Minibinder design against an HTH cro/C1-type domain-containing protein from Pseudomonadota

Target sequence: MHLRLIMEIHDKIRVMREINQWSQEDMAEKLDMSPTGYAKIEHGKTNLTIEKLKQIAQIFNIDVVELIASQDKSFFFSIGDNTNNHNYIVPNQALAMENEKLRLLLEAKENEIGALKEIITLLKSQAK

Starting binder: SLIERIEALMKLREKIIDAYIEDRREYPNEPNYRAEIDYDKDFLLRQVYRKMRELIEELKEEQ

Here is the predicted structure of the unmutated complex.
Amino acid sequence: MHLRLIMEIHDKIRVMREINQWSQEDMAEKLDMSPTGYAKIEHGKTNLTIEKLKQIAQIFNIDVVELIASQDKSFFFSIGDNTNNHNYIVPNQALAMENEKLRLLLEAKENEIGALKEIITLLKSQAK
Amino acid sequence: SLIERIEALMKLREKIIDAYIEDRREYPNEPNYRAEIDYDKDFLLRQVYRKMRELIEELKEEQ
């Protein structure tokens, strides 16, 4: 059940690290922190600031909104109360999430087709 | 090898799908919550395919 990830940021961070095939030590080095400190982040033992989340998103080469977009409204209100982005996050987030979801679904399907075509080409060339 | 790394990503894809099936089973009567579950699945799957594409390009350069 380590992949019960959908509602918690720390699980997304862990899966993103696994997708990049980095060790926890690799990730700690990229963040300039101890391996123990990073492990606490992945286990949900650390309250993450927006600055730390931006740092993590930069390492994954994604927008920080991608890390937080699926959180419930109570999480977004907490962040909004402490940031200059309050109006951006709260009033437009549902509409932005809907539009972004549709665009991302299309991109995911295009990338899936591309990846599978490349794998098929390689397997065919090795068989012959 | 790059092929082994691509295969590992395909296995991770399956783990992500299995987790979403389990999460949807736990929250069957929450349509807005299920929409958020679906969004996270699609985001994570996009990242898996993006990384697989990067590895495929590296494999082509080694050939």
């Amino acid at each position: 059940m380590h992949l019960r990830l959908i509602m918690e940021i720390h699980d997304k961070i862990r899966v993103m690290r696994e997708i990049n095939q980095w060790s926890q030590e690799d990730m700690a080095e990229k963040l300039d922190m101890s391996p123990t400190g990073y492990a606490k982040i992945e286990h949900g033992k650390t309250n993450l600031t927006i600055e730390k989340l931006k740092q993590i998103a930069q390492i994954f080469n994604i927008d920080v909104v991608e890390l937080i977009a699926s959180q419930d409204k109570s999480f977004f209100f907490s962040i909004g109360d402490n940031t200059n982005n309050h109006n951006y996050i709260v009033p437009n987030q549902a509409l932005a999430m809907e539009n972004e979801k549709l665009r991302l679904l299309l991109e995911a399907k295009e990338n899936e087709i591309g990846a599978l075509k490349e794998i098929i080409t390689l397997l065919k060339s090795q068989a012959k | 090898s790059l092929i082994e790394r691509i295969e590992a990503l395909m296995k991770l894809r399956e783990k992500i799908i299995d987790a979403y099936i389990e999460d949807r089973r736990e929250y069957p009567n929450e349509p807005n919550y299920r929409a958020e579950i679906d969004y996270d699945k699609d985001f994570l799957l996009r990242q898996v395919y993006r990384k697989m594409r990067e590895l495929i390009e590296e494999l082509k350069e080694e050939q």

Nothing here is measured in an experiment; all structures and effects on binding are computational predictions.

The first candidate puts threonine in place of Arg5 and isoleucine in place of Lys15, both in the binder's first helix. The modelled interaction gets weaker. Arg5 had hydrogen-bonded to target Gln21, and Lys15 had rested on target Leu3. The candidate cannot be placed on the target with confidence, so its new contacts are unknown. The starting binder remains the running best.

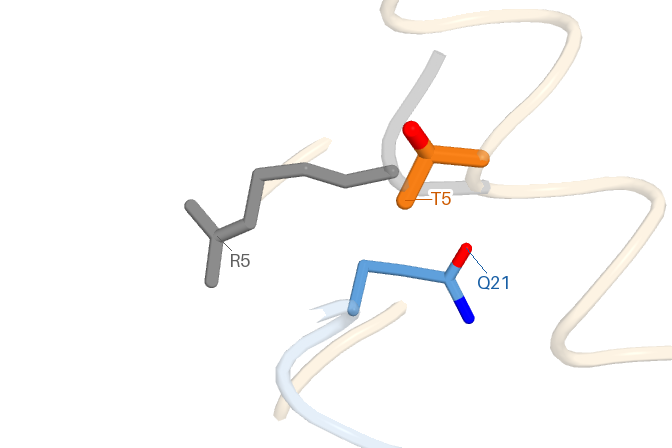
Threonine in place of binder Arg5 near target Gln21, with the old side chain gray, the new one orange and the target's residues blue. These views use one predicted model apiece and draw its polar contacts as dashes; the discussion ignores those that don't recur across predictions.

Next come asparagine in place of Phe43 and arginine in place of Glu57, in the second helix, and the modelled interaction weakens. Phe43 had packed against target Met16, Ile62 and Glu66; asparagine, in a shifted pose, only hydrogen-bonds to the Glu66 backbone. Position 57 makes no lasting contact either way, so lost hydrophobic packing is the likelier cause. Neither replacement is kept.

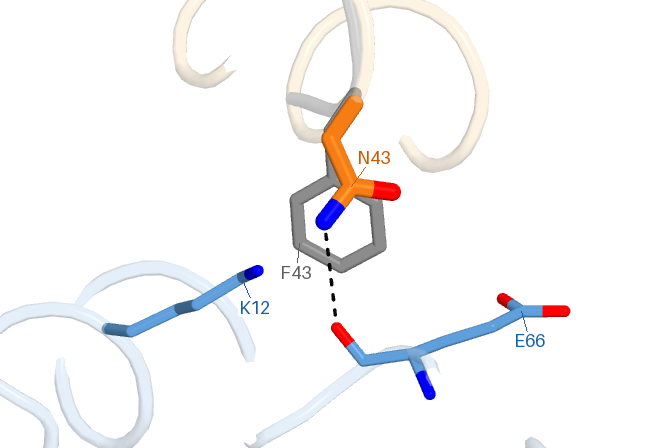
Asparagine in place of binder Phe43, with target Lys12 and Glu66.

With phenylalanine in place of Met10 and arginine in place of Ile17, both in the first helix, the modelled interaction becomes much stronger. Neither position holds a steady target contact before or after, so direct contacts do not explain the gain. The binder does reposition, bringing its Leu44 against target Met16. This candidate becomes the running best.

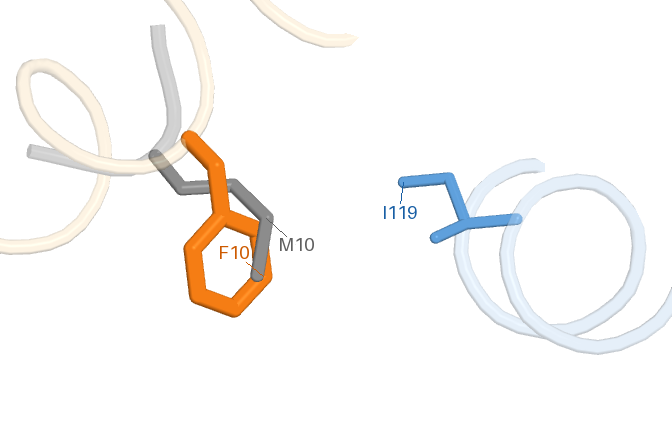
Phenylalanine in place of binder Met10, with target Ile119.

Phenylalanine in place of Lys41 and methionine in place of Gln47, in the second helix, strengthen the modelled interaction. Lys41 had no steady partner, whereas the ring lies against target Leu5 and Leu106. Methionine keeps glutamine's contacts with target Met16 and Ile19 and adds Ile62. Both plausibly help by matching nonpolar side chains to nonpolar surface. The pose shifts too, setting binder Arg13 against target Ile113 and binder Ala19 and Tyr20 against target Leu5. Both replacements join the running best.

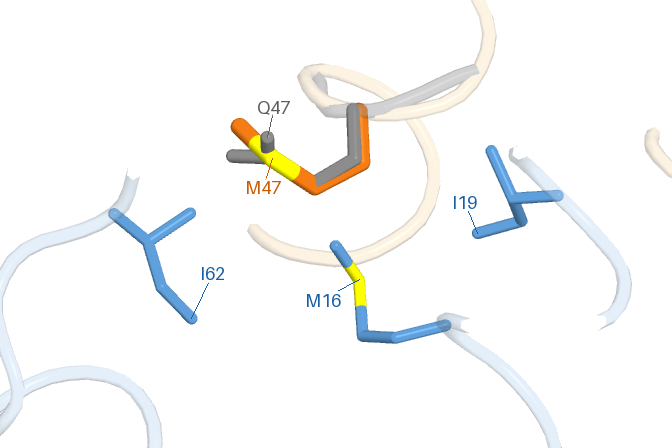
Methionine in place of binder Gln47, with target Met16, Ile19 and Ile62.

Arginine in place of Lys51, with glutamine in place of Met52, makes the modelled interaction much weaker. Position 51 moves from target Asn20 to Ile19. Met52 had packed against target Leu116, but glutamine only grazes Ala115, and the displaced binder loses contacts with target Ile120 and Lys124. A polar amide probably suits this hydrophobic spot poorly, though the arginine may share responsibility. The running best stands.

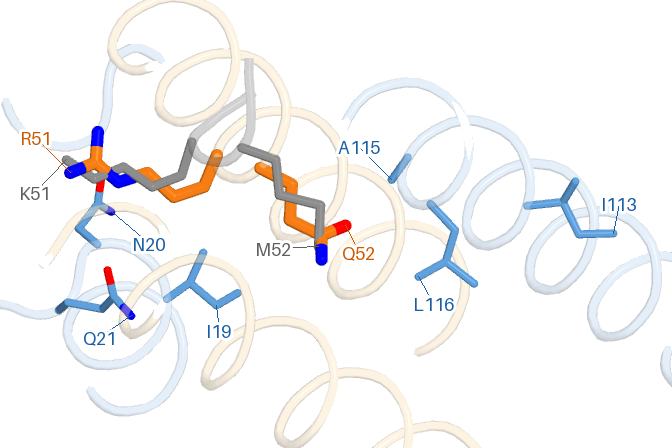
Arginine and glutamine in place of binder Lys51 and Met52, with target Ile19, Asn20, Gln21 and Leu116 among the neighbours.

The next candidate has asparagine in place of Tyr20 and glutamine in place of Leu59. Its modelled interaction is far weaker. Tyr20 had covered target Leu5 and Leu102, and Leu59, near the end of the second helix, had met target Leu123. Neither amide finds a steady partner, and the pose moves. Stripping hydrophobic contact from these leucines is a reasonable explanation, and the pair is dropped.

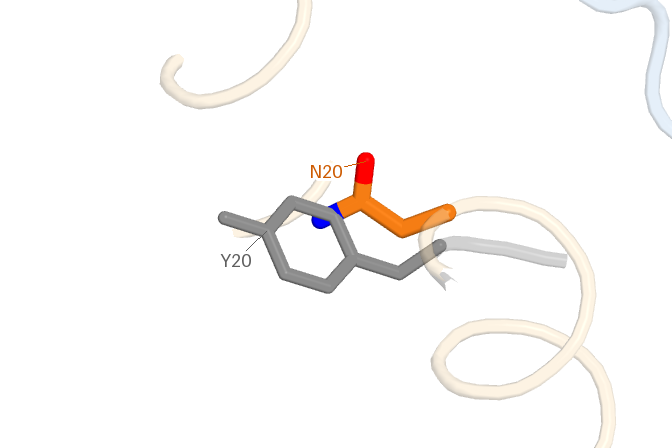
Asparagine in place of binder Tyr20, with no target residue near enough to be drawn.

Leucine in place of Arg24 and tyrosine in place of Phe43 weaken the modelled interaction sharply. Arg24, in the first helix, had formed a salt bridge with target Glu98 and leaned on Leu102; leucine does neither. Tyrosine still touches target Lys12 and Glu66 but leaves Met16 and Ile62, perhaps because its hydroxyl is hard to bury there. Either loss could matter, and neither replacement is retained.

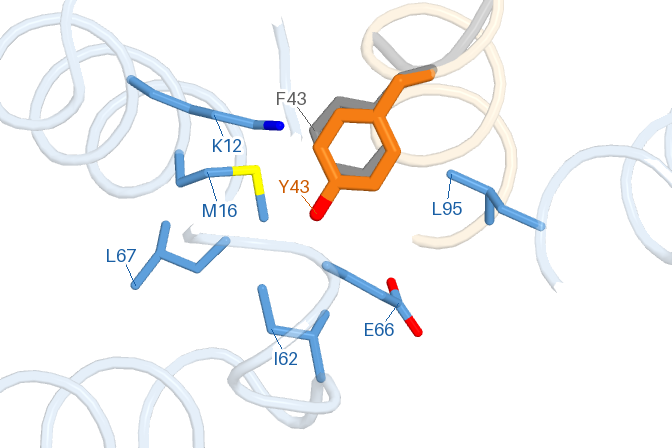
Tyrosine in place of binder Phe43, with target Lys12, Met16, Ile62, Glu66, Leu67 and Leu95.

When glutamine in place of Phe10 accompanies tyrosine in place of Phe43, the modelled interaction again gets much weaker. In the running best, Phe10 now sits against target Ile113, Leu116, Lys117 and Ile120, whereas glutamine only brushes Ile113. Tyr43 once more lets go of target Met16 and Ile62. Both hydrophobic patches appear poorly served by added polarity, although tyrosine is never tested alone. The candidate is set aside.

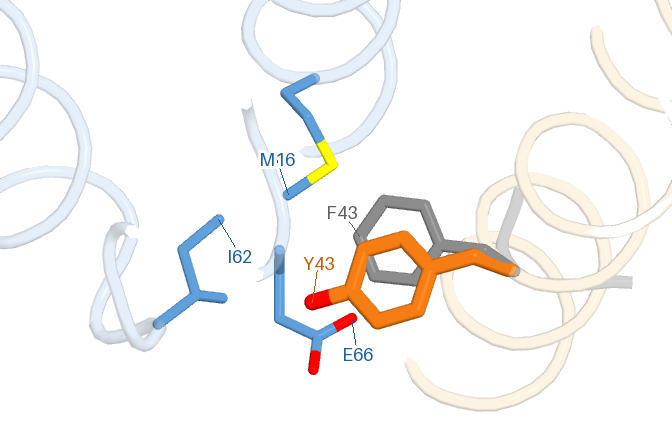
Tyrosine in place of binder Phe43, with target Met16, Ile62 and Glu66.

Serine in place of Leu12 and glutamine in place of Arg50 give a much weaker modelled interaction. Leu12, in the first helix, had packed against target Ile19, and Arg50, in the second, had hydrogen-bonded to the backbone of target Phe60 and Asn61. Both shorter side chains lose steady contact, presumably for lack of reach. The running best is unchanged.

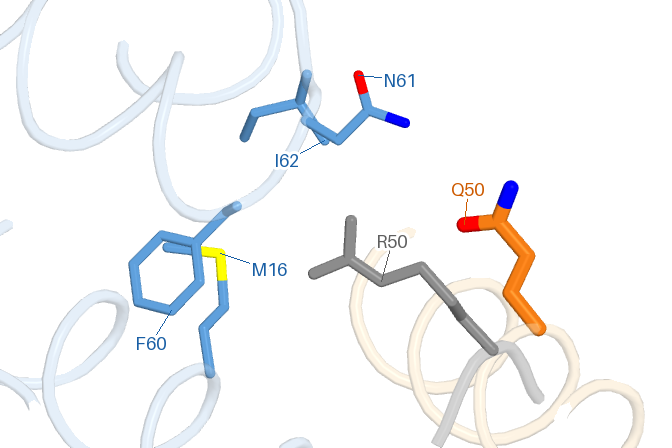
Glutamine in place of binder Arg50, with target Met16, Phe60, Asn61 and Ile62.

With glutamate in place of Leu9 and serine in place of Ala19, the modelled interaction weakens greatly. Leu9 had lain against target Ile19 and Gln21, and Ala19 against target Leu3 and Leu5. No reliable pose emerges to show new contacts, but a carboxylate would be expected to be costly against an isoleucine. Both replacements are discarded.

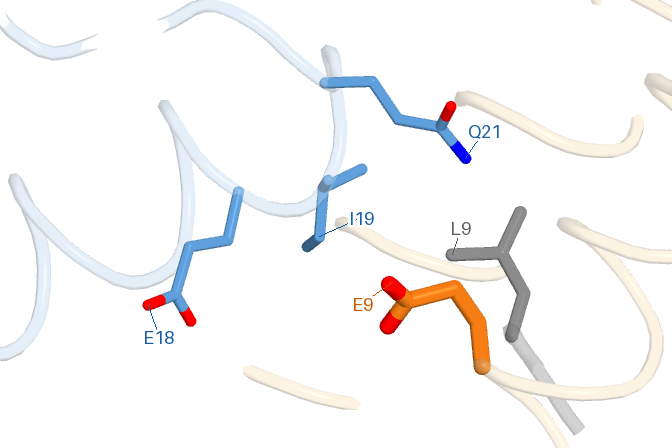
Glutamate in place of binder Leu9, with target Glu18, Ile19 and Gln21.

Tryptophan in place of Glu7 and valine in place of Ile37 leave the modelled interaction far weaker. Glu7's salt bridge to target Lys124 gives way to a glancing contact with Leu123. Valine, a carbon smaller than isoleucine, keeps target Leu5 but loses Ile6. The pose shifts and binder Phe10 comes away from target Ile113 and Ile120, so the cost may lie partly in disturbed packing nearby. The running best stays.

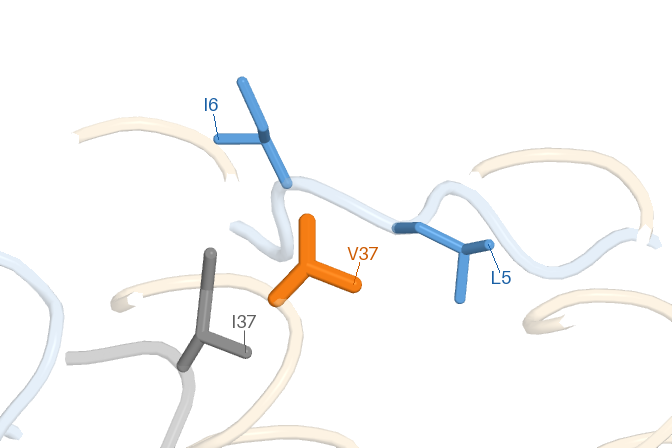
Valine in place of binder Ile37, with target Leu5 and Ile6.

Another candidate carries leucine in place of Arg34 and glycine in place of Ala35, early in the second helix. The modelled interaction gets much weaker. Position 34 exchanges a salt bridge with target Glu98 for packing on Val90, and position 35 leaves target Phe76 to skim Leu95 and Glu98. Binder Ala19 and Tyr20 also slip off target Leu5. Glycine may loosen the helix, adding to the cost of the lost charge pair. Neither is carried forward.

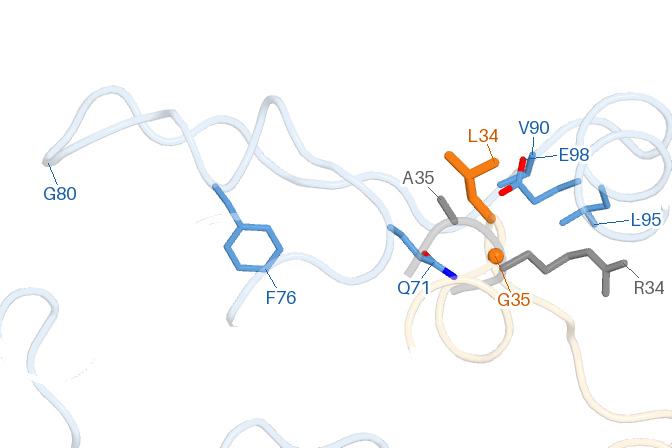
Leucine and glycine in place of binder Arg34 and Ala35, with target Phe76, Val90, Leu95 and Glu98 among the neighbours.

Aspartate in place of Glu7 and isoleucine in place of Arg17 leave the modelled interaction about the same. The salt bridges from Glu7 to target Lys124 and from Arg17 to target Glu110 both vanish, along with some packing on target Ile113 and Ile120. These charge pairs seem dispensable, which suggests that losing the Lys124 bridge does not by itself explain the earlier tryptophan result. The running best keeps Glu7 and Arg17.

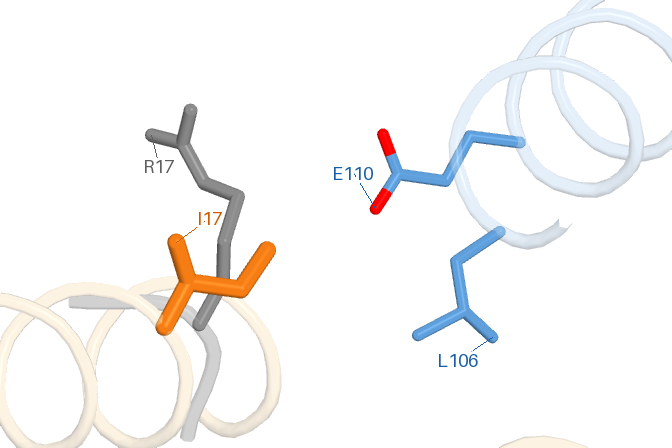
Isoleucine in place of binder Arg17, with target Leu106 and Glu110.

With asparagine in place of Asp40 and isoleucine in place of Met52, the modelled interaction gets stronger. Position 40 gives up a salt bridge to target Lys12, stays against Met7 and gains a hydrogen bond to the Leu5 backbone. Unlike aspartate, the amide can donate such a bond. Isoleucine preserves the packing on target Leu116 that glutamine lost, and binder Glu36 gains a bond to the backbone of target Met7. The replacements' separate contributions are unknown, and both enter the running best.

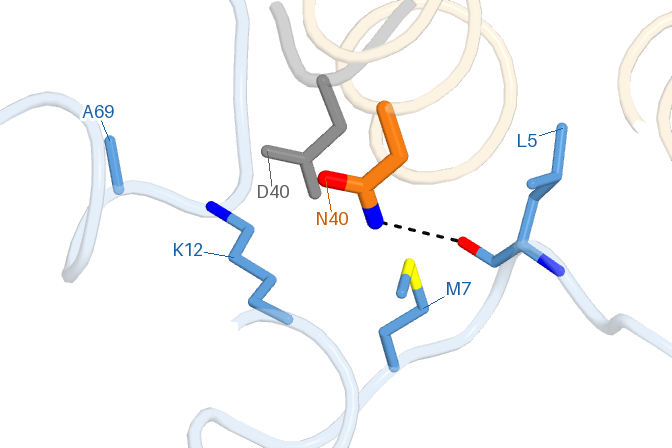
Asparagine in place of binder Asp40, with target Leu5, Met7, Lys12 and Ala69.

Aspartate in place of Glu22 and alanine in place of Leu59 make little difference to the modelled interaction. Glu22 had only grazed target His2, and aspartate has no steady contact. Alanine retains just a trace of leucine's contact with target Leu123. That packing therefore looks minor, pointing to Tyr20 as the likelier source of the loss when positions 20 and 59 changed together. The running best holds.

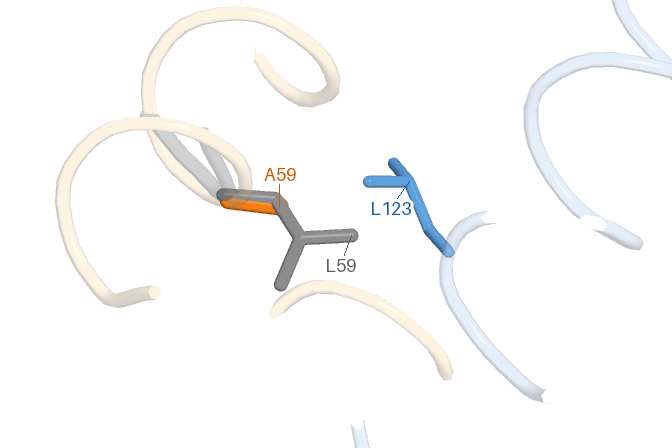
Alanine in place of binder Leu59, with target Leu123.

The next candidate has histidine in place of Arg5 and methionine in place of Phe10, and its modelled interaction is essentially unchanged. Histidine loses arginine's hydrogen bonds to target Gln21 but bonds to the Ile19 backbone and rests on Asn20 and Gln21. Methionine keeps target Lys117 and Ile120 while releasing Ile113 and Leu116. Each seems an adequate substitute, one still hydrogen-bonding and the other still nonpolar, but neither is adopted.

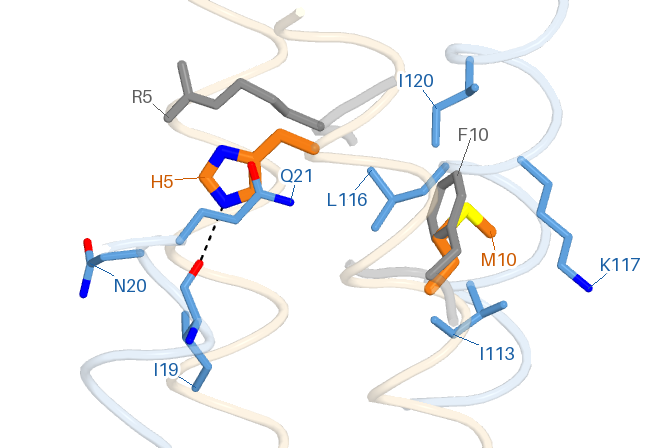
Histidine and methionine in place of binder Arg5 and Phe10, with target Ile19, Asn20, Gln21, Ile113, Leu116, Lys117 and Ile120.

Isoleucine in place of Arg5 and phenylalanine in place of Leu55 make the modelled interaction much weaker. Arg5 had bonded to target Gln21, which Leu55 only lightly touched, and the candidate has no dependable pose. Like threonine, isoleucine is short and branched near the backbone, so it may lack the polar reach of arginine or histidine. Crowding by the new ring is also possible. The pair is dropped.

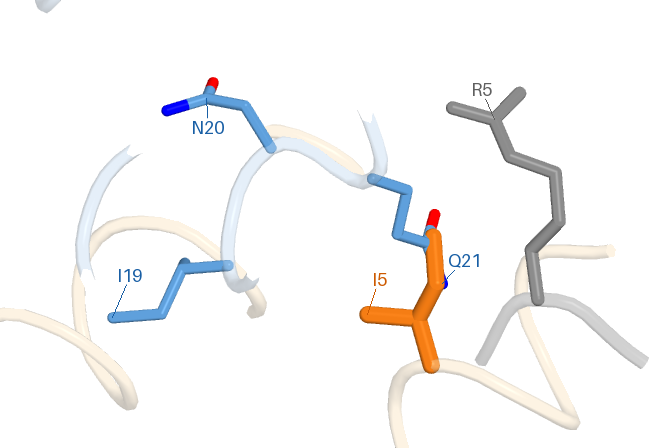
Isoleucine in place of binder Arg5, laid onto the earlier pose beside target Ile19, Asn20 and Gln21.

Serine in place of Ala19, with methionine in place of Tyr33, keeps the modelled interaction roughly level. Serine loses target Leu5 but stays on Leu3 and hydrogen-bonds to its backbone. Methionine takes over tyrosine's packing on target Ile6. With serine tolerated here, glutamate at binder position 9 becomes the main suspect in their earlier pairing. The running best remains as it is.

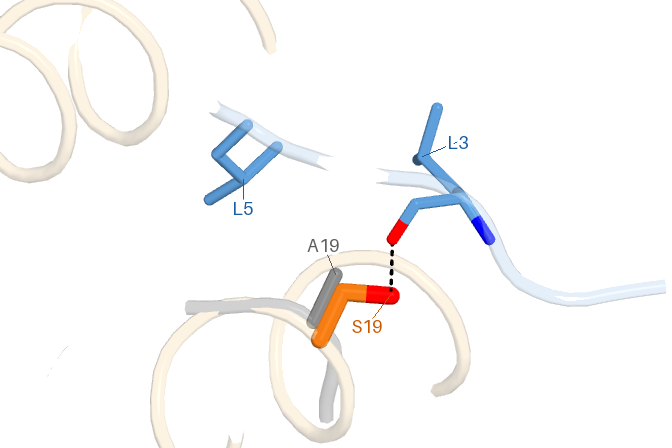
Serine in place of binder Ala19, with target Leu3 and Leu5.

Isoleucine in place of Glu14 and lysine in place of Tyr20 weaken the modelled interaction. Position 14 has no steady target contact in either form. Lysine loses the ring's packing on target Leu5 and Leu106, and the shifted binder gives up contacts with target Leu3 and Arg4. As with asparagine, the result suggests that these leucines need a broad nonpolar face. Neither replacement is kept.

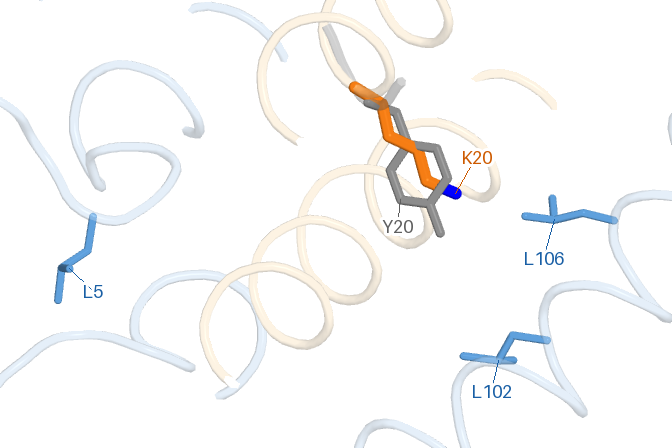
Lysine in place of binder Tyr20, with target Leu5, Leu102 and Leu106.

The best design overall has Phe10, Arg17, Asn40, Phe41, Met47 and Ile52 as its replacements. Its interface is confidently predicted, and its modelled interaction is much stronger than the starting binder's.

Final binder: SLIERIEALFKLREKIRDAYIEDRREYPNEPNYRAEIDYNFDFLLRMVYRKIRELIEELKEEQ

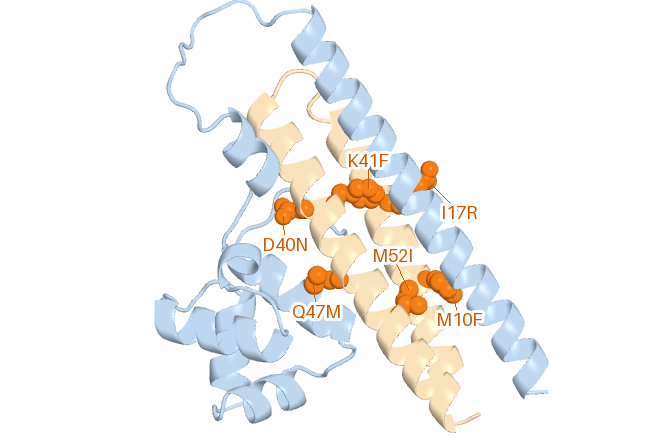
The whole final complex, with the target pale blue, the binder pale orange and side chains that differ from the start as orange spheres.

Since replacements come in pairs, preferences at single positions are inferences. The predictions favor a binder that covers the target's hydrophobic patches. Binder Phe43 and Met47 meet target Met16 and Ile62, while Met47, Leu9 and Leu12 surround target Ile19. Aromatic rings at binder positions 20 and 41 cover target Leu5 and Leu106, and Ile37 reaches target Leu5 and Ile6. Phenylalanine or methionine at binder position 10, and isoleucine or methionine at 52, suit the target surface around Leu116 and Ile120.

Among polar contacts, the predictions favor side chains able to reach the target's backbone: arginine or histidine at binder position 5, asparagine at 40 and arginine at 50. The salt bridges from binder positions 7 and 17 and the packing at 59 appear less important, whereas the arginines at 24 and 34 are safer retained. The predictions disfavor small polar or charged residues at binder positions 9, 10, 12, 20, 43 and 52, tyrosine at 43, threonine or isoleucine at 5, and possibly glycine at 35.